The target is an AGAP004197-PA-like protein from Protostomia, possibly a single domain of it: MLHRKADIALIGLAVMGQNLILNMDSKGFVVCAYNRTVDKVTHFLENEAKGTNIIGASSLQDMVNKLKKPRKIMMLVKGKRNVGQHVRAGSIGP

The starting nanobody, numbered sequentially along its chain, is: QVQLQESGGGLVQAGGSLRLSCAASGRTNSDWTFGWFRQAPGKEREFVAAIIPALGYTKYVDSVKGRFTISRDNSKNTVYLEMNSLKPEDTAVYYCGADEDPDIHATSPDDFDYWGQGTQVTVSS

The two are predicted to dock like this:
């Protein structure tokens, strides 16, 4: 079995995160998707991302293990006190 | 439920060093963001440093870069803040915070769900 390493990971599967992942997949990037609520990853892969090359992760450690080096990670997660979505691009390391 | 307990504060002369500890209990894990904040009298609680242990990502407010180091003990649920070259303006109550979201750029107190009771750091000139 060949294990494809992802080019980039994205944390956060609200609407903006899903759209960005789908756009990157359409341009030929292999994207690893993670969300704190892991059932959202499963739902996304089975629905909106059906038929794509997008791969899911069950934890941050699983996500890191699926990324090629150097690892690129984007973080698009909610703020704790606000109802809306926070869009944040994270530093990529190493 | 999550409980955070800070320790290691005290009185130190300018130029000195202290190491703060934040012991976490309950359902935290390495995927969370842990942070240190501080509050001087009459001021709002401000961001100092954060770490996402699972990624090894750290972030610091500019005023402490090169002087403070945030870290986590892999064998324990404890986050540290090593403070070197302390200045009187570092005097504050230091709080440990935890955020269930892994977001290193979330530096507002409002982004953190859990807080410790704080530990006093006083830097005399």
């Amino acid at each position: 079995m060949l294990h494809r390493k992802a080019d980039i990971a994205l944390i956060g599967l609200a609407v903006m995160g899903q759209n960005l992942i789908l756009n990157m997949d359409s341009k030929g990037f292999v994207v690893c998707a993670y969300n704190r609520t892991v059932d959202k990853v499963t739902h996304f892969l089975e629905n909106e991302a059906k038929g794509t090359n997008i791969i899911g992760a069950s934890s941050l450690q699983d996500m890191v293990n699926k990324l090629k080096k150097p690892r690129k990670i984007m973080m698009l997660v909610k703020g704790k006190r606000n109802v809306g979505q926070h869009v944040r691009a994270g530093s990529i390391g190493p | 439920q999550v409980q955070l307990q800070e320790s290691g504060g005290g009185l130190v002369q300018a130029g000195g060093s202290l190491r703060l500890s934040c012991a976490a209990s309950g359902r935290t894990n390495s995927d969370w963001t842990f942070g240190w904040f501080r509050q001087a009298p009459g001021k709002e609680r401000e961001f100092v440093a954060a770490i996402i242990p699972a990624l090894g990502y750290t972030k610091y407010v500019d005023s402490v870069k090169g002087r403070f180091t945030i870290s986590r003990d892999n064998s324990k649920n404890t986050v540290y803040l090593e403070m070197n070259s302390l200045k009187p303006e570092d005097t504050a109550v230091y709080y440990c915070g935890a955020d269930e979201d892994p977001d290193i750029h979330a530096t507002s107190p409002d982004d953190f769900d859990y807080w410790g009771q704080g530990t006093q750091v006083t830097v005399s000139s």

All structures and binding effects here are computed, so however plausible they seem, none is a measurement.

What does L55Y do in the binder's CDR2? Predicted affinity falls. Leu55 rests against the target's Leu60 and Ile73, and with tyrosine there the binder has no reliable modelled position. A bulky ring with a polar hydroxyl may suit this greasy patch poorly.

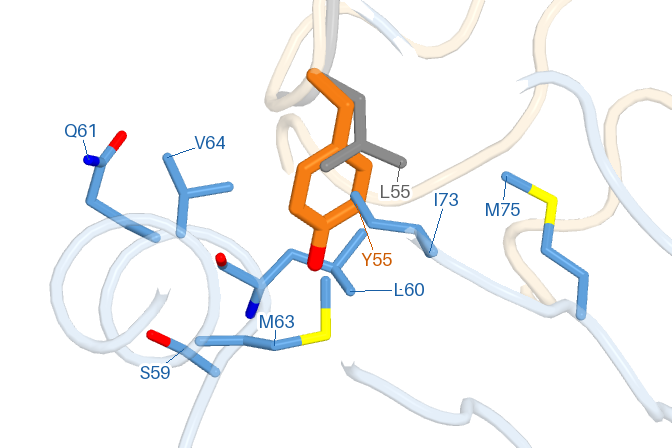
L55Y is overlaid on the earlier pose near the target's Leu60 and Ile73, with the old side chain gray, the new one orange and target residues blue. Dashes in these pictures mark polar contacts in a single prediction; the text counts only contacts that most of the models share.

How do A54P in CDR2 and D113G in CDR3 fare together? The variant is predicted to bind more weakly. In the starting design, Ala54 touches the target's Leu60 and Asp113 forms a salt bridge with its Lys80. The variant's placement is uncertain. Proline could strain the loop and glycine gives up a charge, but their effects cannot be separated.

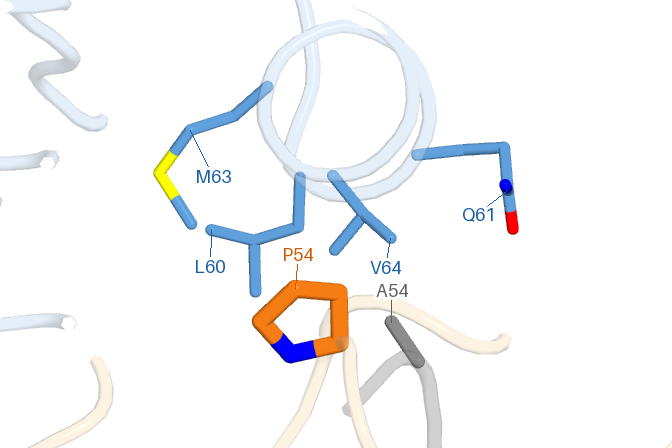
A54P is overlaid on the earlier pose beside the target's Leu60, Gln61, Met63 and Val64.

What follows from Y57S in CDR2? The swap is predicted to be harmful. The binder's Tyr57 covers Ile73 and Met75 on a target strand, and serine is probably too small and polar to replace that ring. No dependable binding arrangement emerges.

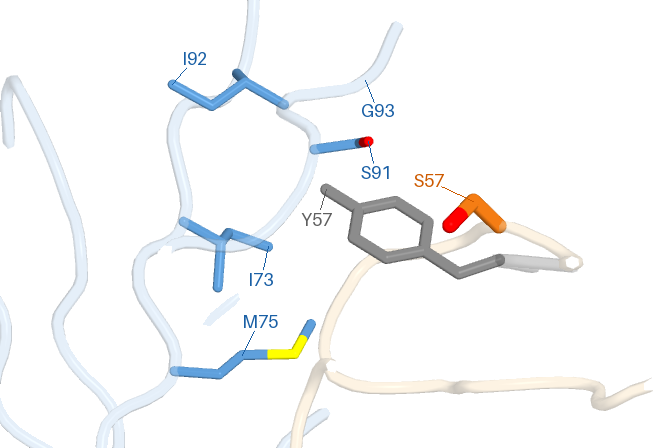
Y57S is superimposed on the earlier pose near the target's Ile73, Met75 and Ile92.

And G56F, also in CDR2? Predicted affinity rises, making this the current lead. Gly56 has no steady contact, and Phe56 only grazes the target's Gln61, but the whole binder shifts. Its Ile104 gains the target's Gly90, while its Ile52 and Tyr57 leave Met75 and its Leu55 leaves Ile73. The benefit may come from this repositioning, since the ring's own contact explains little.

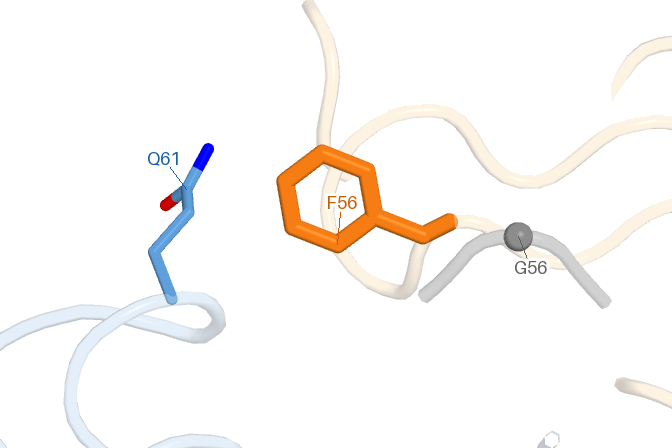
G56F is shown with the target's Gln61.

What happens with H105E in CDR3? The binder is predicted to bind more tightly, and this becomes the current lead. His105 lies against the target's Arg88 and hydrogen-bonds to the backbone of Ala89. Glutamate gives up that bond but stays against Arg88 and forms a salt bridge with it, a likely source of the gain. The binder's Phe56 also settles onto the target's Val64, Gly93 and Pro94.

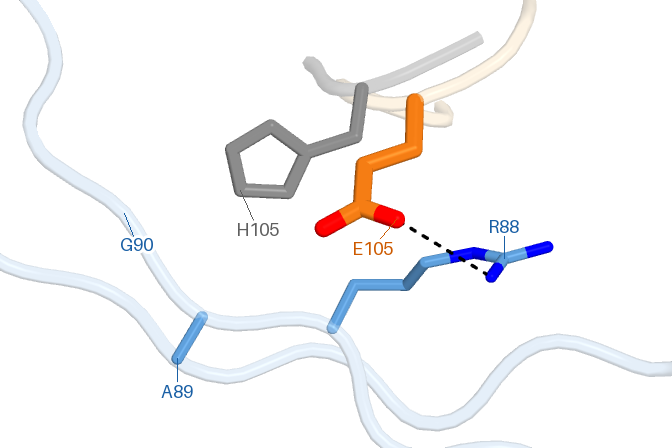
H105E appears beside the target's Arg88, Ala89 and Gly90.

What is the effect of D103Y in CDR3? Predicted affinity decreases sharply. In the current lead, Asp103 touches the target's Val77 and pairs with its Arg88, whereas the tyrosine variant cannot be placed with confidence. Trading a small acid for a large neutral ring may be disruptive in this particular design.

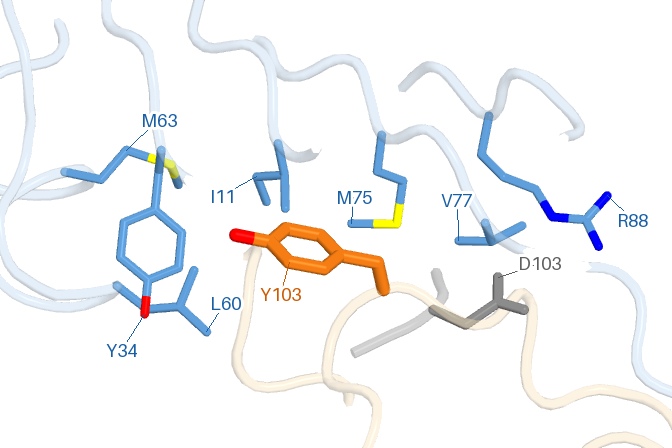
D103Y is overlaid on the earlier pose near the target's Met75, Val77 and Arg88.

How does the binder respond to L55F in CDR2 with D99N in CDR3? It is predicted to bind much more weakly, and its position becomes uncertain. In the current lead, Leu55 nestles against the target's Leu60 and Ile92 and makes a backbone-to-backbone hydrogen bond with Gly93, while Asp99 bridges to Lys80. Added bulk or lost charge could be responsible, and this step cannot tell which.

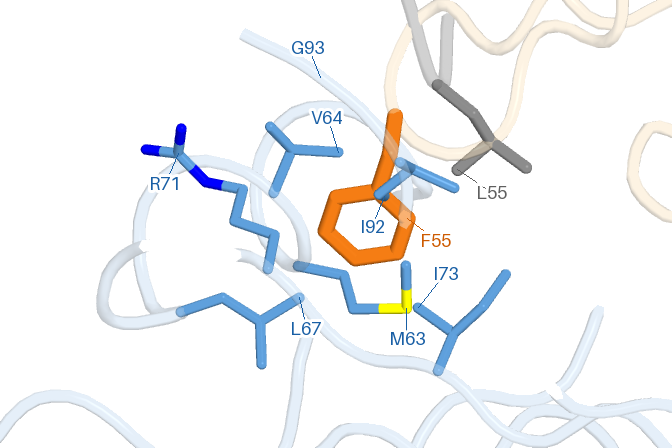
L55F is superimposed on the earlier pose among the target's Val64, Ile73, Ile92 and Gly93.

What comes of P102F in CDR3? Predicted affinity holds about level, so the current lead stays. The binder's Pro102 touches the target's Leu60, and phenylalanine keeps that contact while reaching Ile11 and Met75. The site seems to have room for a ring, though the added hydrophobic contact brings no clear benefit.

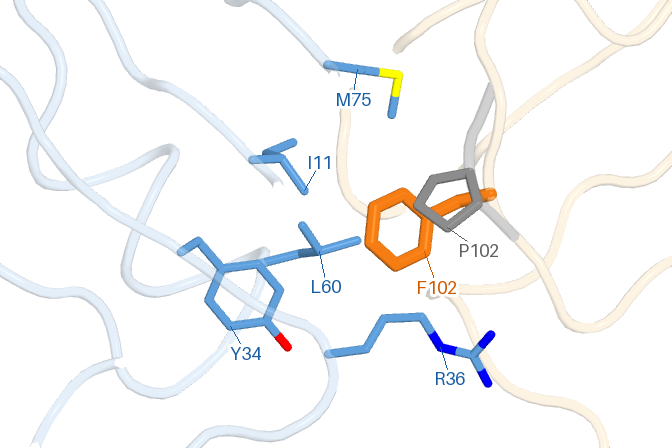
P102F is shown with the target's Ile11, Leu60 and Met75.

What about L55F on its own? Predicted affinity falls steeply. Leucine's fit against the target's Leu60 and Ile92 again gives way to an unreliable model, so this CDR2 swap does harm without D99N, whose own effect remains unknown. Phenylalanine lacks tyrosine's hydroxyl, which suggests that shape matters here beyond polarity.

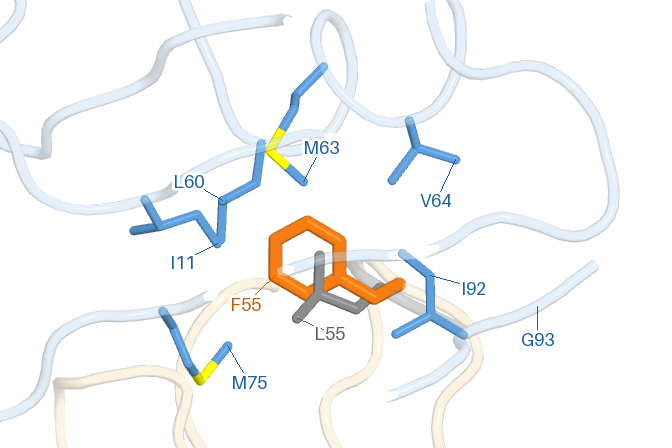
L55F is overlaid on the earlier pose near the target's Leu60, Ile92 and Gly93.

Where do T33L in CDR1 and D101E in CDR3 take the design? Predicted affinity increases, and both swaps enter the current lead. Binder position 33 makes no steady target contact as either threonine or leucine. Asp101 has a salt bridge with the target's Arg36, while the longer Glu101 lies against Val77 instead, and the binder's Pro102 loses Leu60. These contacts do not explain the gain, and neither swap can be credited alone.

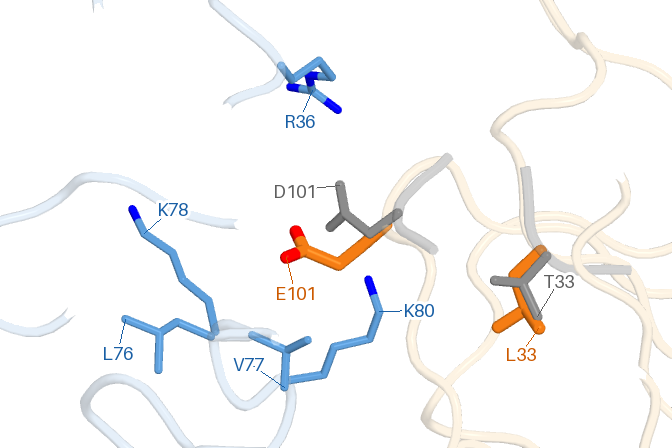
D101E and T33L are shown with the target's Arg36, Val77 and Lys80.

What do L55V and F56R do together in CDR2? The pair is predicted to be very harmful. The current lead sets Leu55 against the target's Leu60 and Ile92, and Phe56 against Val64, Gly93 and Pro94. The variant finds no trustworthy placement. Valine shortens the reach and arginine brings charge to a nonpolar surface, so either could be the cause.

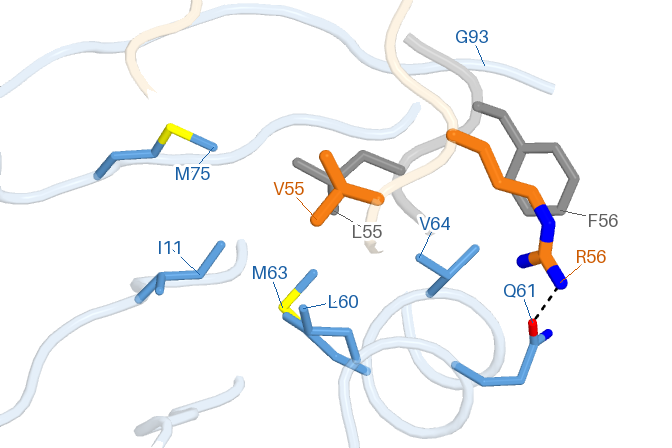
L55V and F56R are shown near the target's Leu60, Val64 and Gly93.

How does L55M fare in the same loop? The variant is predicted to bind far more weakly. Methionine keeps leucine's contacts with the target's Leu60 and Ile92 and adds Ile73 and Met75, so the contacts leave the loss unexplained. Taken with the other swaps here, this suggests a preference for leucine's compact, branched shape.

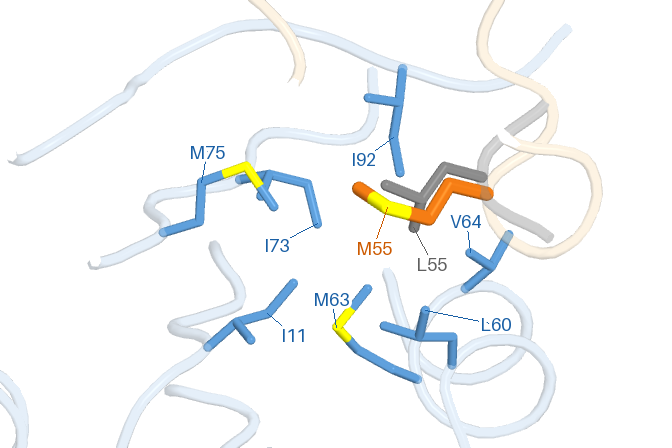
L55M appears among the target's Leu60, Ile73, Met75 and Ile92.

What changes with F56M in CDR2 and D110N in CDR3? Predicted affinity barely moves, and the current lead is kept. Of the target residues that Phe56 touches, Met56 retains Gly93 but loses Val64 and Pro94. Asn110 leans on the target's Arg81 just as Asp110 does. Neither the ring nor that charge looks essential, although opposing effects could be cancelling.

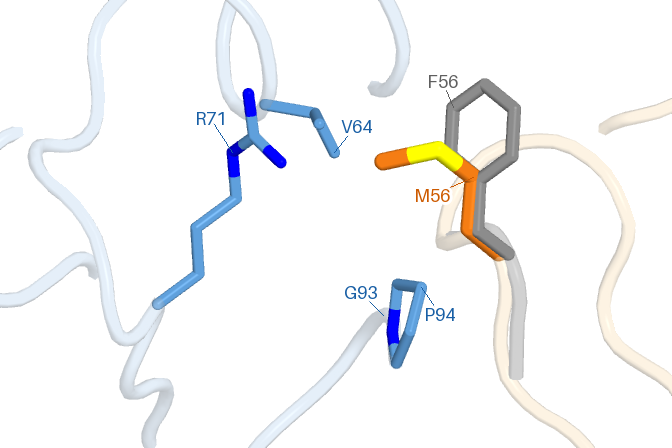
F56M is shown with the target's Val64, Gly93 and Pro94.

And E100Q with D113Y, both in CDR3? Predicted affinity decreases. Gln100 still touches the target's Arg36 but lacks the salt bridge that Glu100 makes. Tyr113 has no steady contact, whereas Asp113 bridges to the target's Lys80. The binder's Glu101 moves from Val77 to pair with Arg36, apparently without making up the loss. Removing acids from this basic surface is a plausible cause, though the share of each swap is unknown.

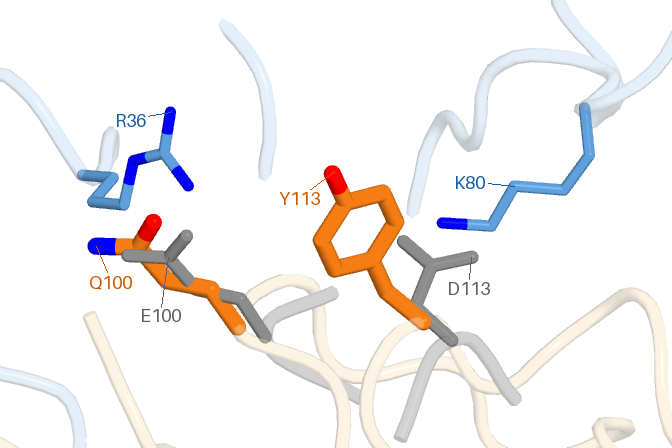
E100Q and D113Y are shown with the target's Arg36 and Lys80.

What results from E101L and D111P in CDR3? This combination is predicted to be severely harmful, and it leaves the binder's position unresolved. In the current lead, Glu101 rests on the target's Val77 and Asp111 only brushes Lys80 and Arg81. Both swaps remove negative charge near basic residues, and proline may also distort the loop, so no single cause stands out.

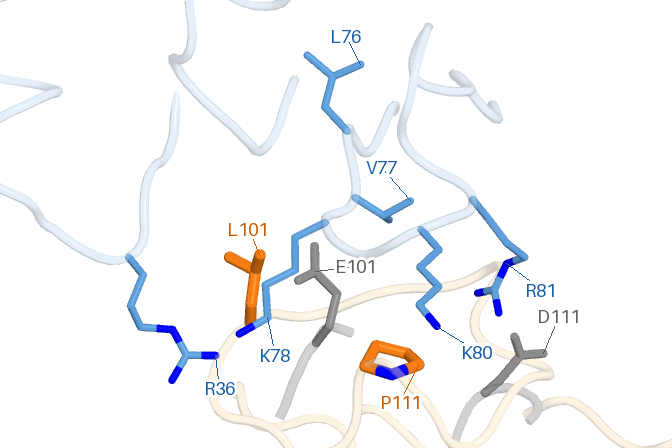
E101L and D111P are shown near the target's Arg36, Val77, Lys80 and Arg81.

What does D103Y do in CDR3 now that the binder carries T33L and D101E? It is predicted to be roughly harmless, and the current lead stands. Tyr103 gives up aspartate's salt bridge with the target's Arg88, keeps Val77, reaches Met75 and hydrogen-bonds to the backbone of Lys78.

Elsewhere, the binder's Leu55 regains its backbone bond with Gly93, its Pro102 returns to Leu60, and its Glu101 trades Val77 for a bridge to Arg36. Its Asp99 and Glu105 lose their bridges to Lys80 and Arg88. These exchanges may balance out, and the contrast with the earlier D103Y step suggests that a swap's effect depends on the surrounding sequence.

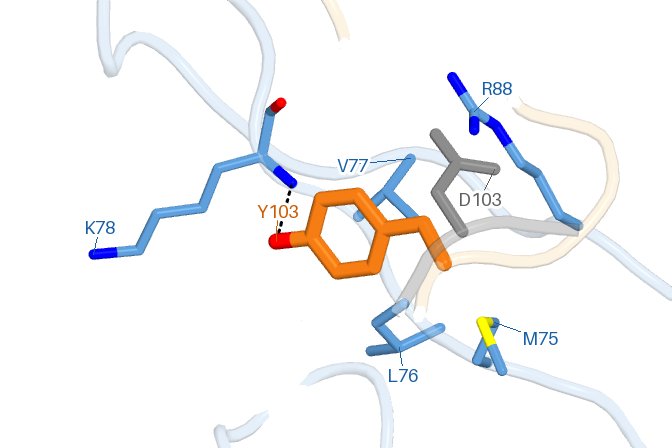
D103Y appears with the target's Met75, Val77, Lys78 and Arg88.

Which design comes out best overall? It carries T33L, G56F, D101E and H105E, has a confidently modelled interface, and is predicted to bind far more tightly than the starting nanobody: QVQLQESGGGLVQAGGSLRLSCAASGRTNSDWLFGWFRQAPGKEREFVAAIIPALFYTKYVDSVKGRFTISRDNSKNTVYLEMNSLKPEDTAVYYCGADEEPDIEATSPDDFDYWGQGTQVTVSS

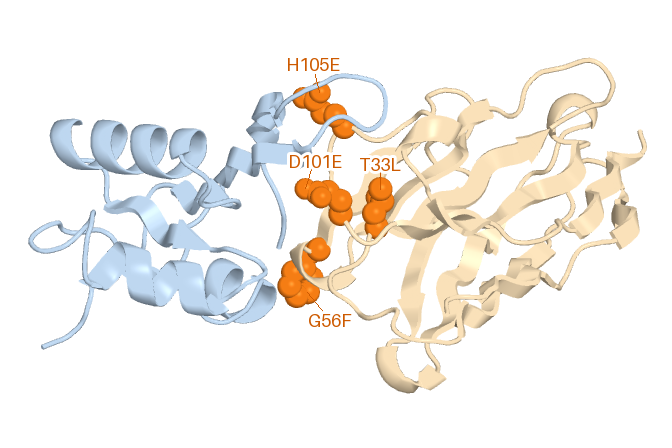
The final complex has the target in pale blue and the binder in pale orange, with side chains that differ from the start as orange spheres.

So what does this target want from a binder? The predictions favor a hydrophobic CDR2 against the target's Leu60, Val64 and the loop from Ile92 to Pro94. That means leucine at binder position 55, a sizeable nonpolar side chain such as phenylalanine at 56, and probably tyrosine at 57. The binder's Asp31 and Ala54 also touch Leu60, and its Ile104 covers the target's Ile73, Met75, Arg88 and Ala89.

In CDR3 the predictions favor acids facing the target's basic residues: Asp99 and Asp113 at Lys80, Glu100 at Arg36, and Asp103 and Glu105 at Arg88. Glu105 has the clearest support from a single swap, while position 103 accepts tyrosine in only one of the backgrounds tried. Glu101 against the target's Val77 is favored together with Leu33.

The predictions argue against replacing the binder's Leu55, shrinking Tyr57 to serine, or stripping several acids from CDR3 at once. Prolines at binder positions 54 and 111 deserve caution, though each was tried only alongside another swap. Extra hydrophobic contact is no guarantee of higher predicted affinity.